# Fitting a helical minibinder to filamentous hemagglutinin

How do you grip a surface that mixes greasy side chains with charges of both signs? This site on filamentous hemagglutinin from Pseudomonas sp. GL93 offers leucines and a tyrosine, interspersed with lysines and acidic residues. Our 76-residue minibinder meets it mainly through helices 1 and 4. All complexes here are computer models, and every binding outcome is a prediction drawn from them.

Target: MFSEEGSENAALYPKLKEQLILENLKNLASQDPRLATAVNGSGTNNPNFSIGQGTSTESDQLGKTWVGDGAKKTGDGLGLISADGTRVYRPPMSKDSPFAPTGVQANFERYNINPTTGQRIKVSNGHLNIKD

Starting binder: MSTSELIKKFDKEYEKIVKEFKNSNLSASEFIDKIEAEGGSEFINKILKLVDKNKIPKVKKLYKAFLLSLKEELSQ

Co-folded model of the target and the binder:
């Protein structure tokens, strides 16, 4: 069997869509090291971790970048969710936790979405410590 | 237009076209040619007006792959 036809390596929509998603995450990561950390995740099965420190103003600017244009409010009205549902920004909120050294944190969340069920699985939850 | 908005719009259009094809009397190739001539061209032209100029080549490439994927899926 000498040749299968020389298959055209045409990029199909699912593959190009995945490349666009990865390029978008790379672009977010390039804009601020705290966003890079949120993109990369904890490296473990526990998605919760610290991405560093910032002011409330920096947090909101990073949050708008994180979710991008076309973001909508989350169902509880407290945060923003990206147009495709894969990233959530939660603004600074008081935290009573030994993992919140400044007592106030914002969240930069990333989800994978099961294409069959629509179930969202949190794969990264970056906590930004707020200090004004 | 953000990448997330772009993807959402393309995914919605994909689902719409698949549904419309199931109600047509056309072959997959005929249907995609029709979509490109009528509604698909309108769809992509609206998108191209909303994206940054530096993204236009990439979006055109995405649309070409989009039509190829539809043609293959509908041919099965």
């Amino acid at each position: 069997m000498f040749s299968e036809e020389g298959s055209e390596n045409a990029a199909l929509y699912p593959k190009l869509k995945e490349q666009l998603i990865l390029e978008n995450l790379k672009n977010l990561a390039s804009q601020d090291p705290r966003l890079a950390t949120a993109v990369n995740g904890s490296g473990t099965n526990n998605p919760n971790f610290s991405i560093g420190q910032g002011t409330s103003t920096e947090s909101d600017q990073l949050g708008k970048t994180w979710v991008g244009d076309g973001a909508k409010k989350t169902g509880d009205g407290l945060g923003l969710i990206s147009a495709d549902g894969t990233r959530v920004y939660r603004p600074p909120m008081s935290k009573d936790s030994p993992f919140a050294p400044t007592g106030v944190q914002a969240n930069f969340e990333r989800y994978n979405i099961n294409p069959t069920t629509g179930q969202r699985i949190k794969v990264s939850n970056g906590h930004l410590n707020i200090k004004d | 237009m953000s990448t997330s908005e772009l993807i959402k719009k393309f995914d919605k259009e994909y689902e719409k076209i698949v549904k419309e094809f199931k109600n047509s009397n056309l072959s997959a190739s005929e249907f995609i040619d029709k979509i490109e001539a009528e509604g698909g061209s309108e769809f992509i032209n609206k998108i191209l007006k909303l994206v940054d100029k530096n993204k236009i080549p990439k979006v055109k490439k995405l649309y070409k792959a989009f039509l190829l994927s539809l043609k293959e899926e509908l041919s099965q």

Each trial mutates the running best binder and is compared with it.

## I7Y+S69L

Do bulkier residues suit helices 1 and 4? Predicted affinity decreases sharply, and the model cannot place the binder reliably. Binder Ile7 originally rests against target Lys17 and Ile21, while binder Ser69 hydrogen-bonds to the target's Tyr13 backbone. Tyrosine may crowd the first site, and leucine's side chain cannot make that bond.

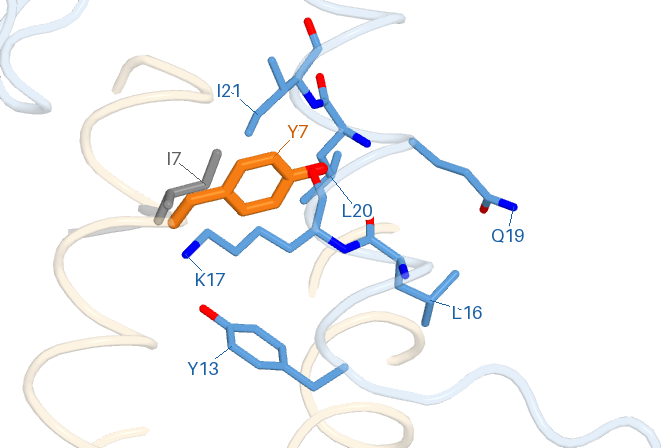
I7Y laid onto the earlier pose near target Lys17 and Ile21, with the old side chain gray, the new one orange and target residues blue. Each close-up shows one of several predicted models, with close polar atoms joined by dashes; the text goes by what most predictions agree on, which may be fewer bonds.

## S2T+S4K

What about S2T+S4K, at the binder's N-terminus? The pair is predicted to be strongly deleterious, leaving no dependable pose. Binder Ser2 contacts target Asp69, and binder Ser4 hydrogen-bonds to target Asp84 and Arg87. A long, positive lysine may fit poorly beside that arginine, though threonine could also contribute.

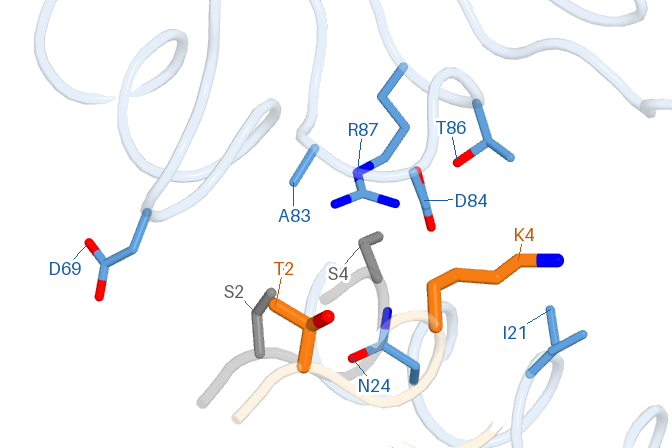
S4K and S2T near target Asp69, Asp84 and Arg87.

## T3N+S69N

How do two asparagines fare? The modelled interface improves. Where binder Thr3 simply touches target Leu20 and Asn24, Asn3 hydrogen-bonds to the target's Leu20 backbone and Glu23. Binder Asn69 bonds to the backbone of target Ala10 instead of Tyr13, while still touching Tyr13. Amides both donate and accept hydrogen bonds, which plausibly suits these spots, but the credit is shared. Both mutations carry forward.

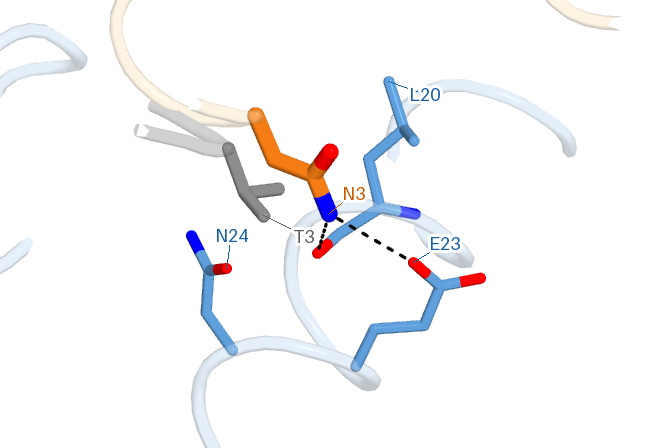
T3N beside target Leu20, Glu23 and Asn24.

## D11R+K64Y

Can D11R+K64Y build on that? The predicted effect is strongly negative, and the binder's placement becomes uncertain. Binder Asp11 forms a salt bridge with target Lys17, so arginine probably turns attraction into repulsion. Binder Lys64 has no lasting target contact to lose.

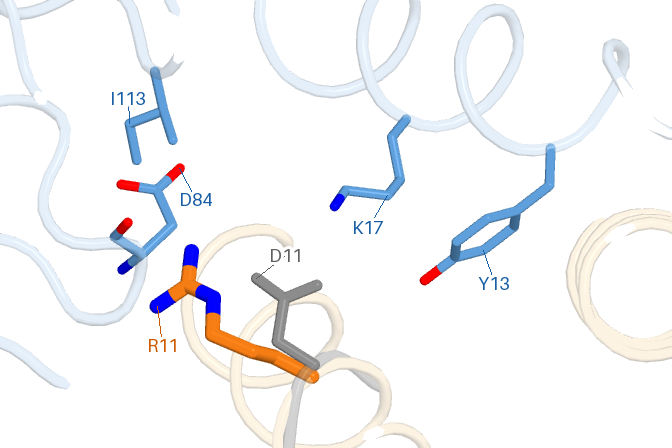
D11R laid onto the earlier pose near target Tyr13, Lys17 and Asp84.

## S2I+K64R

Is the periphery open to S2I+K64R? The pair is predicted to diminish binding greatly, with no trustworthy pose. Binder Ser2 only grazes target Asp69, and binder Lys64 has no regular partner, so the contacts do not explain the loss.

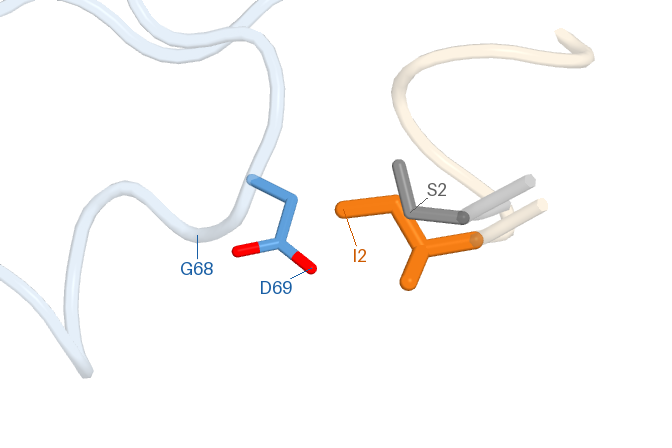
S2I near target Gly68 and Asp69.

## N3M+D11Y

Can larger, less polar residues serve in helix 1? The modelled interface deteriorates badly, and no clear binding position emerges. Methionine lacks binder Asn3's amide for bonding to target Leu20 and Glu23, and tyrosine lacks binder Asp11's charge for pairing with target Lys17. Either loss could matter.

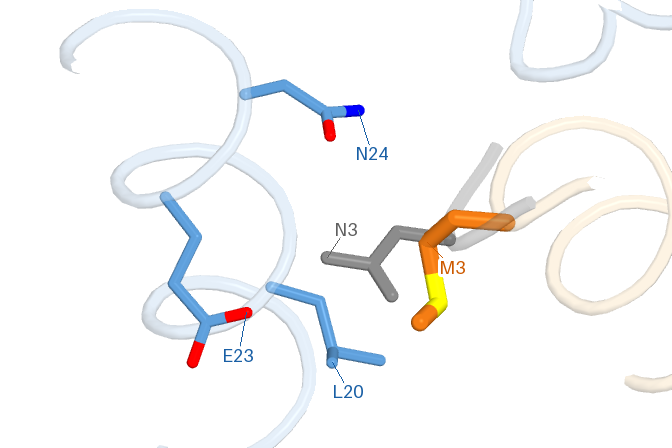
N3M laid onto the earlier pose near target Leu20, Glu23 and Asn24.

## K61F

What does K61F do in helix 4? Predicted affinity increases. The binder's lysine and its replacement both lie against target Leu16, so the likely difference is chemical: a nonpolar ring covers a leucine without bringing a charge along. Phe61 joins the running best.

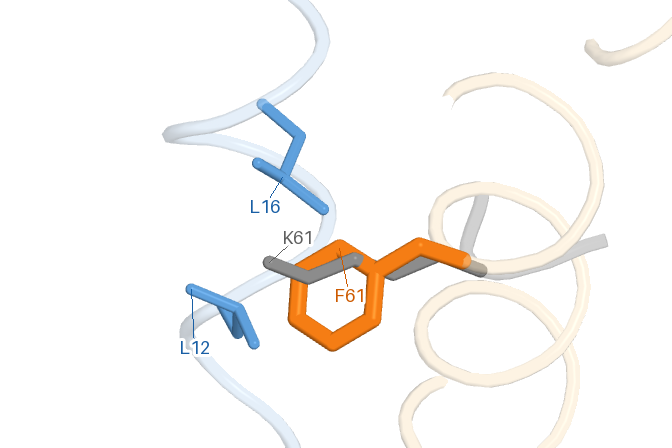
K61F beside target Leu12 and Leu16.

## K8E

What follows from reversing a charge with K8E? It is predicted to boost binding. Binder Lys8 sits close to target Lys72, a like charge, whereas Glu8 forms a salt bridge with it and keeps the contact with target Ala83. That attraction seems to outweigh binder Lys12 now lying near the same target lysine. Glu8 is kept.

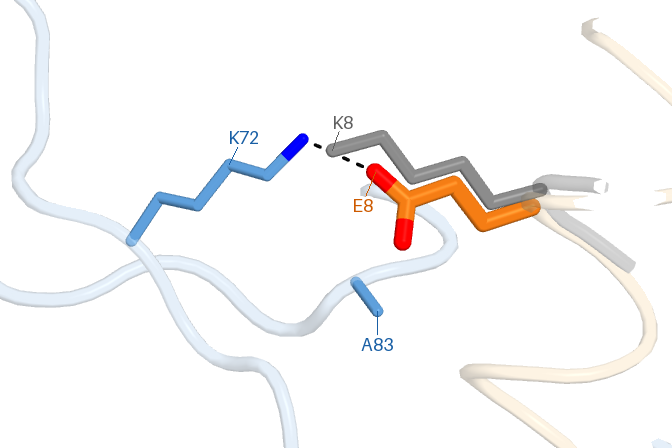
K8E beside target Lys72 and Ala83.

## L62V+F66Y

Are the modest substitutions L62V+F66Y tolerated? Predicted affinity decreases steeply. Binder Leu62 spans target Tyr13 and Leu16, but the shorter valine reaches only Tyr13, which binder residue 66 touches with either ring. Binder Phe61 also loses target Leu12, and binder Asn69 loses its bond to target Ala10, suggesting that helix 4 sits less snugly.

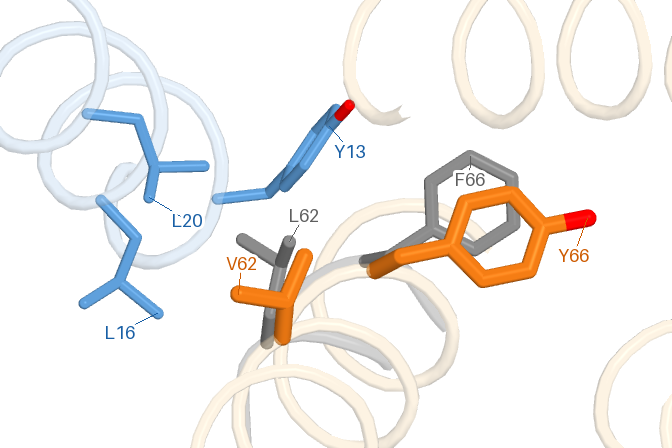
L62V and F66Y near target Tyr13, Leu16 and Leu20.

## E5D+F66N

Will the smaller side chains of E5D+F66N do? They are predicted to be highly deleterious, and the pose is unresolved. Binder Glu5 touches target Asp69 and Gly70, and aspartate retains its potentially awkward negative charge. Asparagine removes the binder's Phe66 ring from target Tyr13, a plausible but unisolated cause.

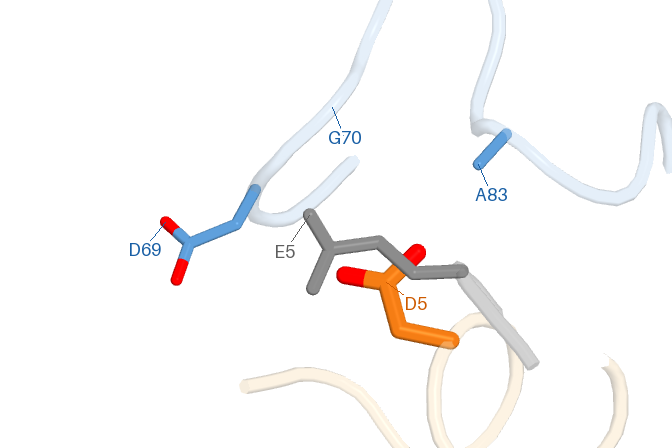
E5D near target Asp69, Gly70 and Ala83.

## F61L

Does position 61 need a ring? F61L is predicted to be neutral. Like the binder's phenylalanine, leucine contacts target Leu12 and Leu16, suggesting that nonpolar bulk matters more than aromaticity. The running best keeps Phe61.

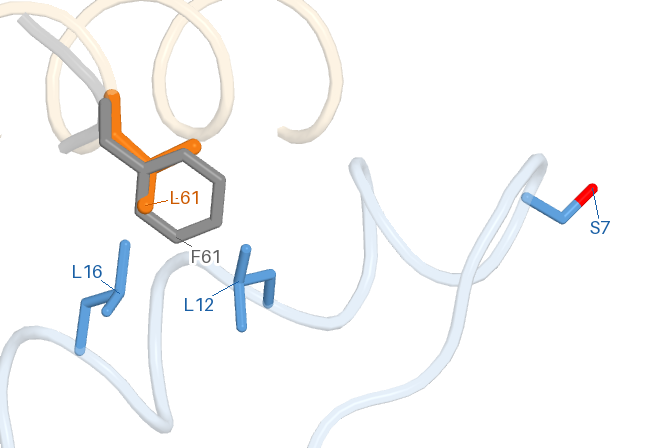
F61L beside target Leu12 and Leu16.

## N3E+F61S

How does the polar pair N3E+F61S fare? The modelled interface deteriorates markedly. Binder Glu3 still touches target Asn24 but loses asparagine's hydrogen bonds to target Leu20, Glu23 and Asn24. Binder Ser61 gives up target Leu12 and scarcely reaches Leu16. Both losses probably contribute.

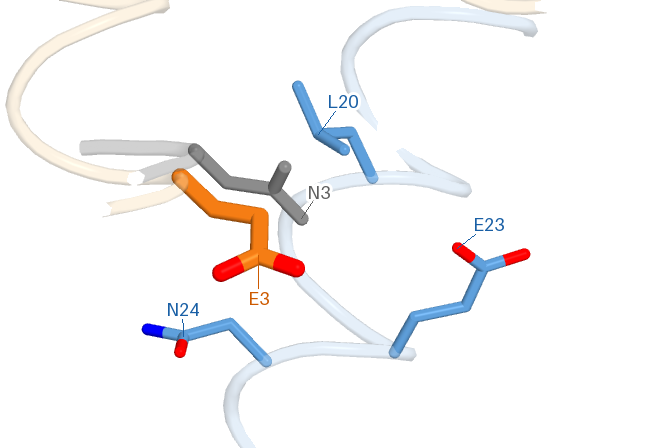
N3E near target Leu20, Glu23 and Asn24.

## L68S+E72D

What happens when L68S+E72D trims the end of helix 4? Predicted affinity is essentially unchanged. Binder Leu68 only brushes target Ala10, while serine touches both Asn9 and Ala10. Either acid at binder position 72 rests against that alanine, so little seems to be gained or lost. Neither mutation is kept.

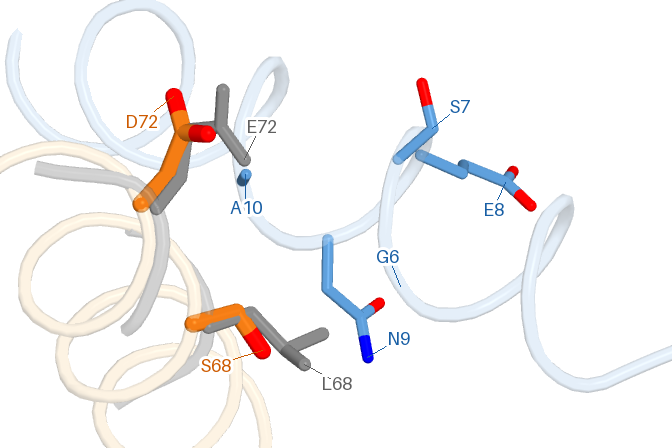
L68S and E72D near target Asn9 and Ala10.

## E8R+L62A

What does E8R+L62A bring? The predicted effect is large and negative. Binder Arg8 replaces the salt bridge to target Lys72 with a like-charge encounter, while binder Ala62 hardly reaches target Tyr13 and Leu16. Both repulsion and poorer packing are plausible causes.

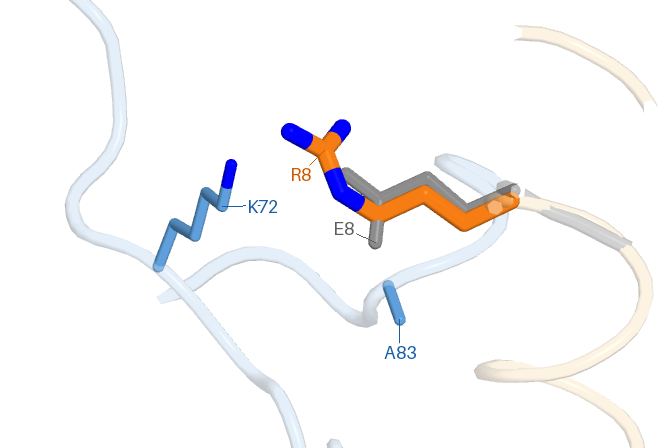
E8R beside target Lys72 and Ala83.

## F61L+E72F

What if F61L+E72F moves a ring along helix 4? The pair is predicted to be beneficial. Binder Glu72 contacts just target Ala10, whereas Phe72 spreads across target Phe2, Gly6, Ser7 and Ala10, whose small helical residues presumably leave room for a ring. Binder Leu61 keeps target Leu16 but loses Leu12. Since F61L alone is neutral, E72F probably supplies the gain. Both carry forward.

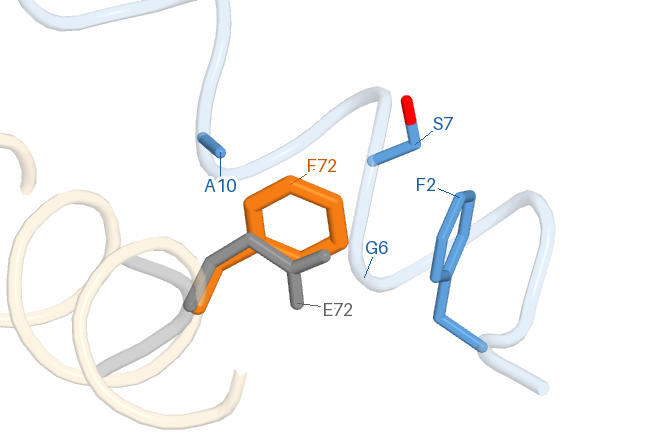
E72F against target Phe2, Gly6, Ser7 and Ala10.

## E8T+L62M

Can threonine and methionine stand in at positions 8 and 62? They are predicted to diminish binding substantially. Binder Thr8 hydrogen-bonds to the target's Ala83 backbone but forfeits the salt bridge with target Lys72. Binder Met62 keeps target Tyr13 and trades Leu16 for Leu20, while binder Phe72 loses target Phe2. The new contacts apparently fail to compensate.

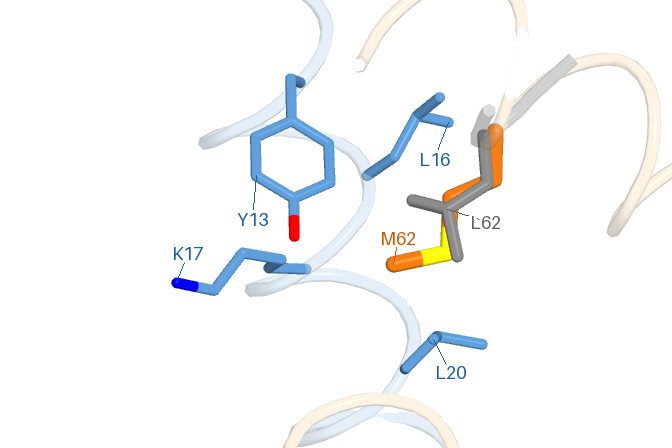
L62M near target Tyr13, Leu16 and Leu20.

## What this target wants

The best design carries T3N+K8E+K61L+S69N+E72F, and its predicted binding is far better than the starting binder's, with a confidently modelled interface.

Final binder: MSNSELIEKFDKEYEKIVKEFKNSNLSASEFIDKIEAEGGSEFINKILKLVDKNKIPKVKLLYKAFLLNLKFELSQ

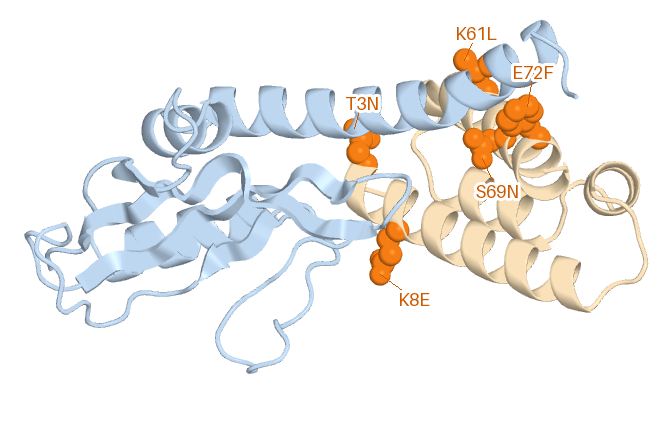
The final complex, with the target pale blue, the binder pale orange and side chains that differ from the start as orange spheres.

On binder helix 1, the predictions favor matched polar chemistry: Asn3 bonding to target Leu20, Glu23 and Asn24, a small Ser4 bonding to target Asp84 and Arg87, and acids at 8 and 11 facing target Lys72 and Lys17. Binder Ile7 adds nonpolar contact with target Leu20 and Ile21.

On helix 4, they favor mostly hydrophobic cover: leucine or phenylalanine at 61 against target Leu16, Leu62 and Phe66 against target Tyr13, and a ring at 72 reaching target Phe2. Binder Asn69 adds a hydrogen bond to the target's Ala10 backbone.

The models argue against positive charges facing the target's lysines, losing the amide at binder position 3, and replacing binder Ile7, Leu62 or Phe66. Most of these warnings come from paired mutations, so they are less certain for any single position.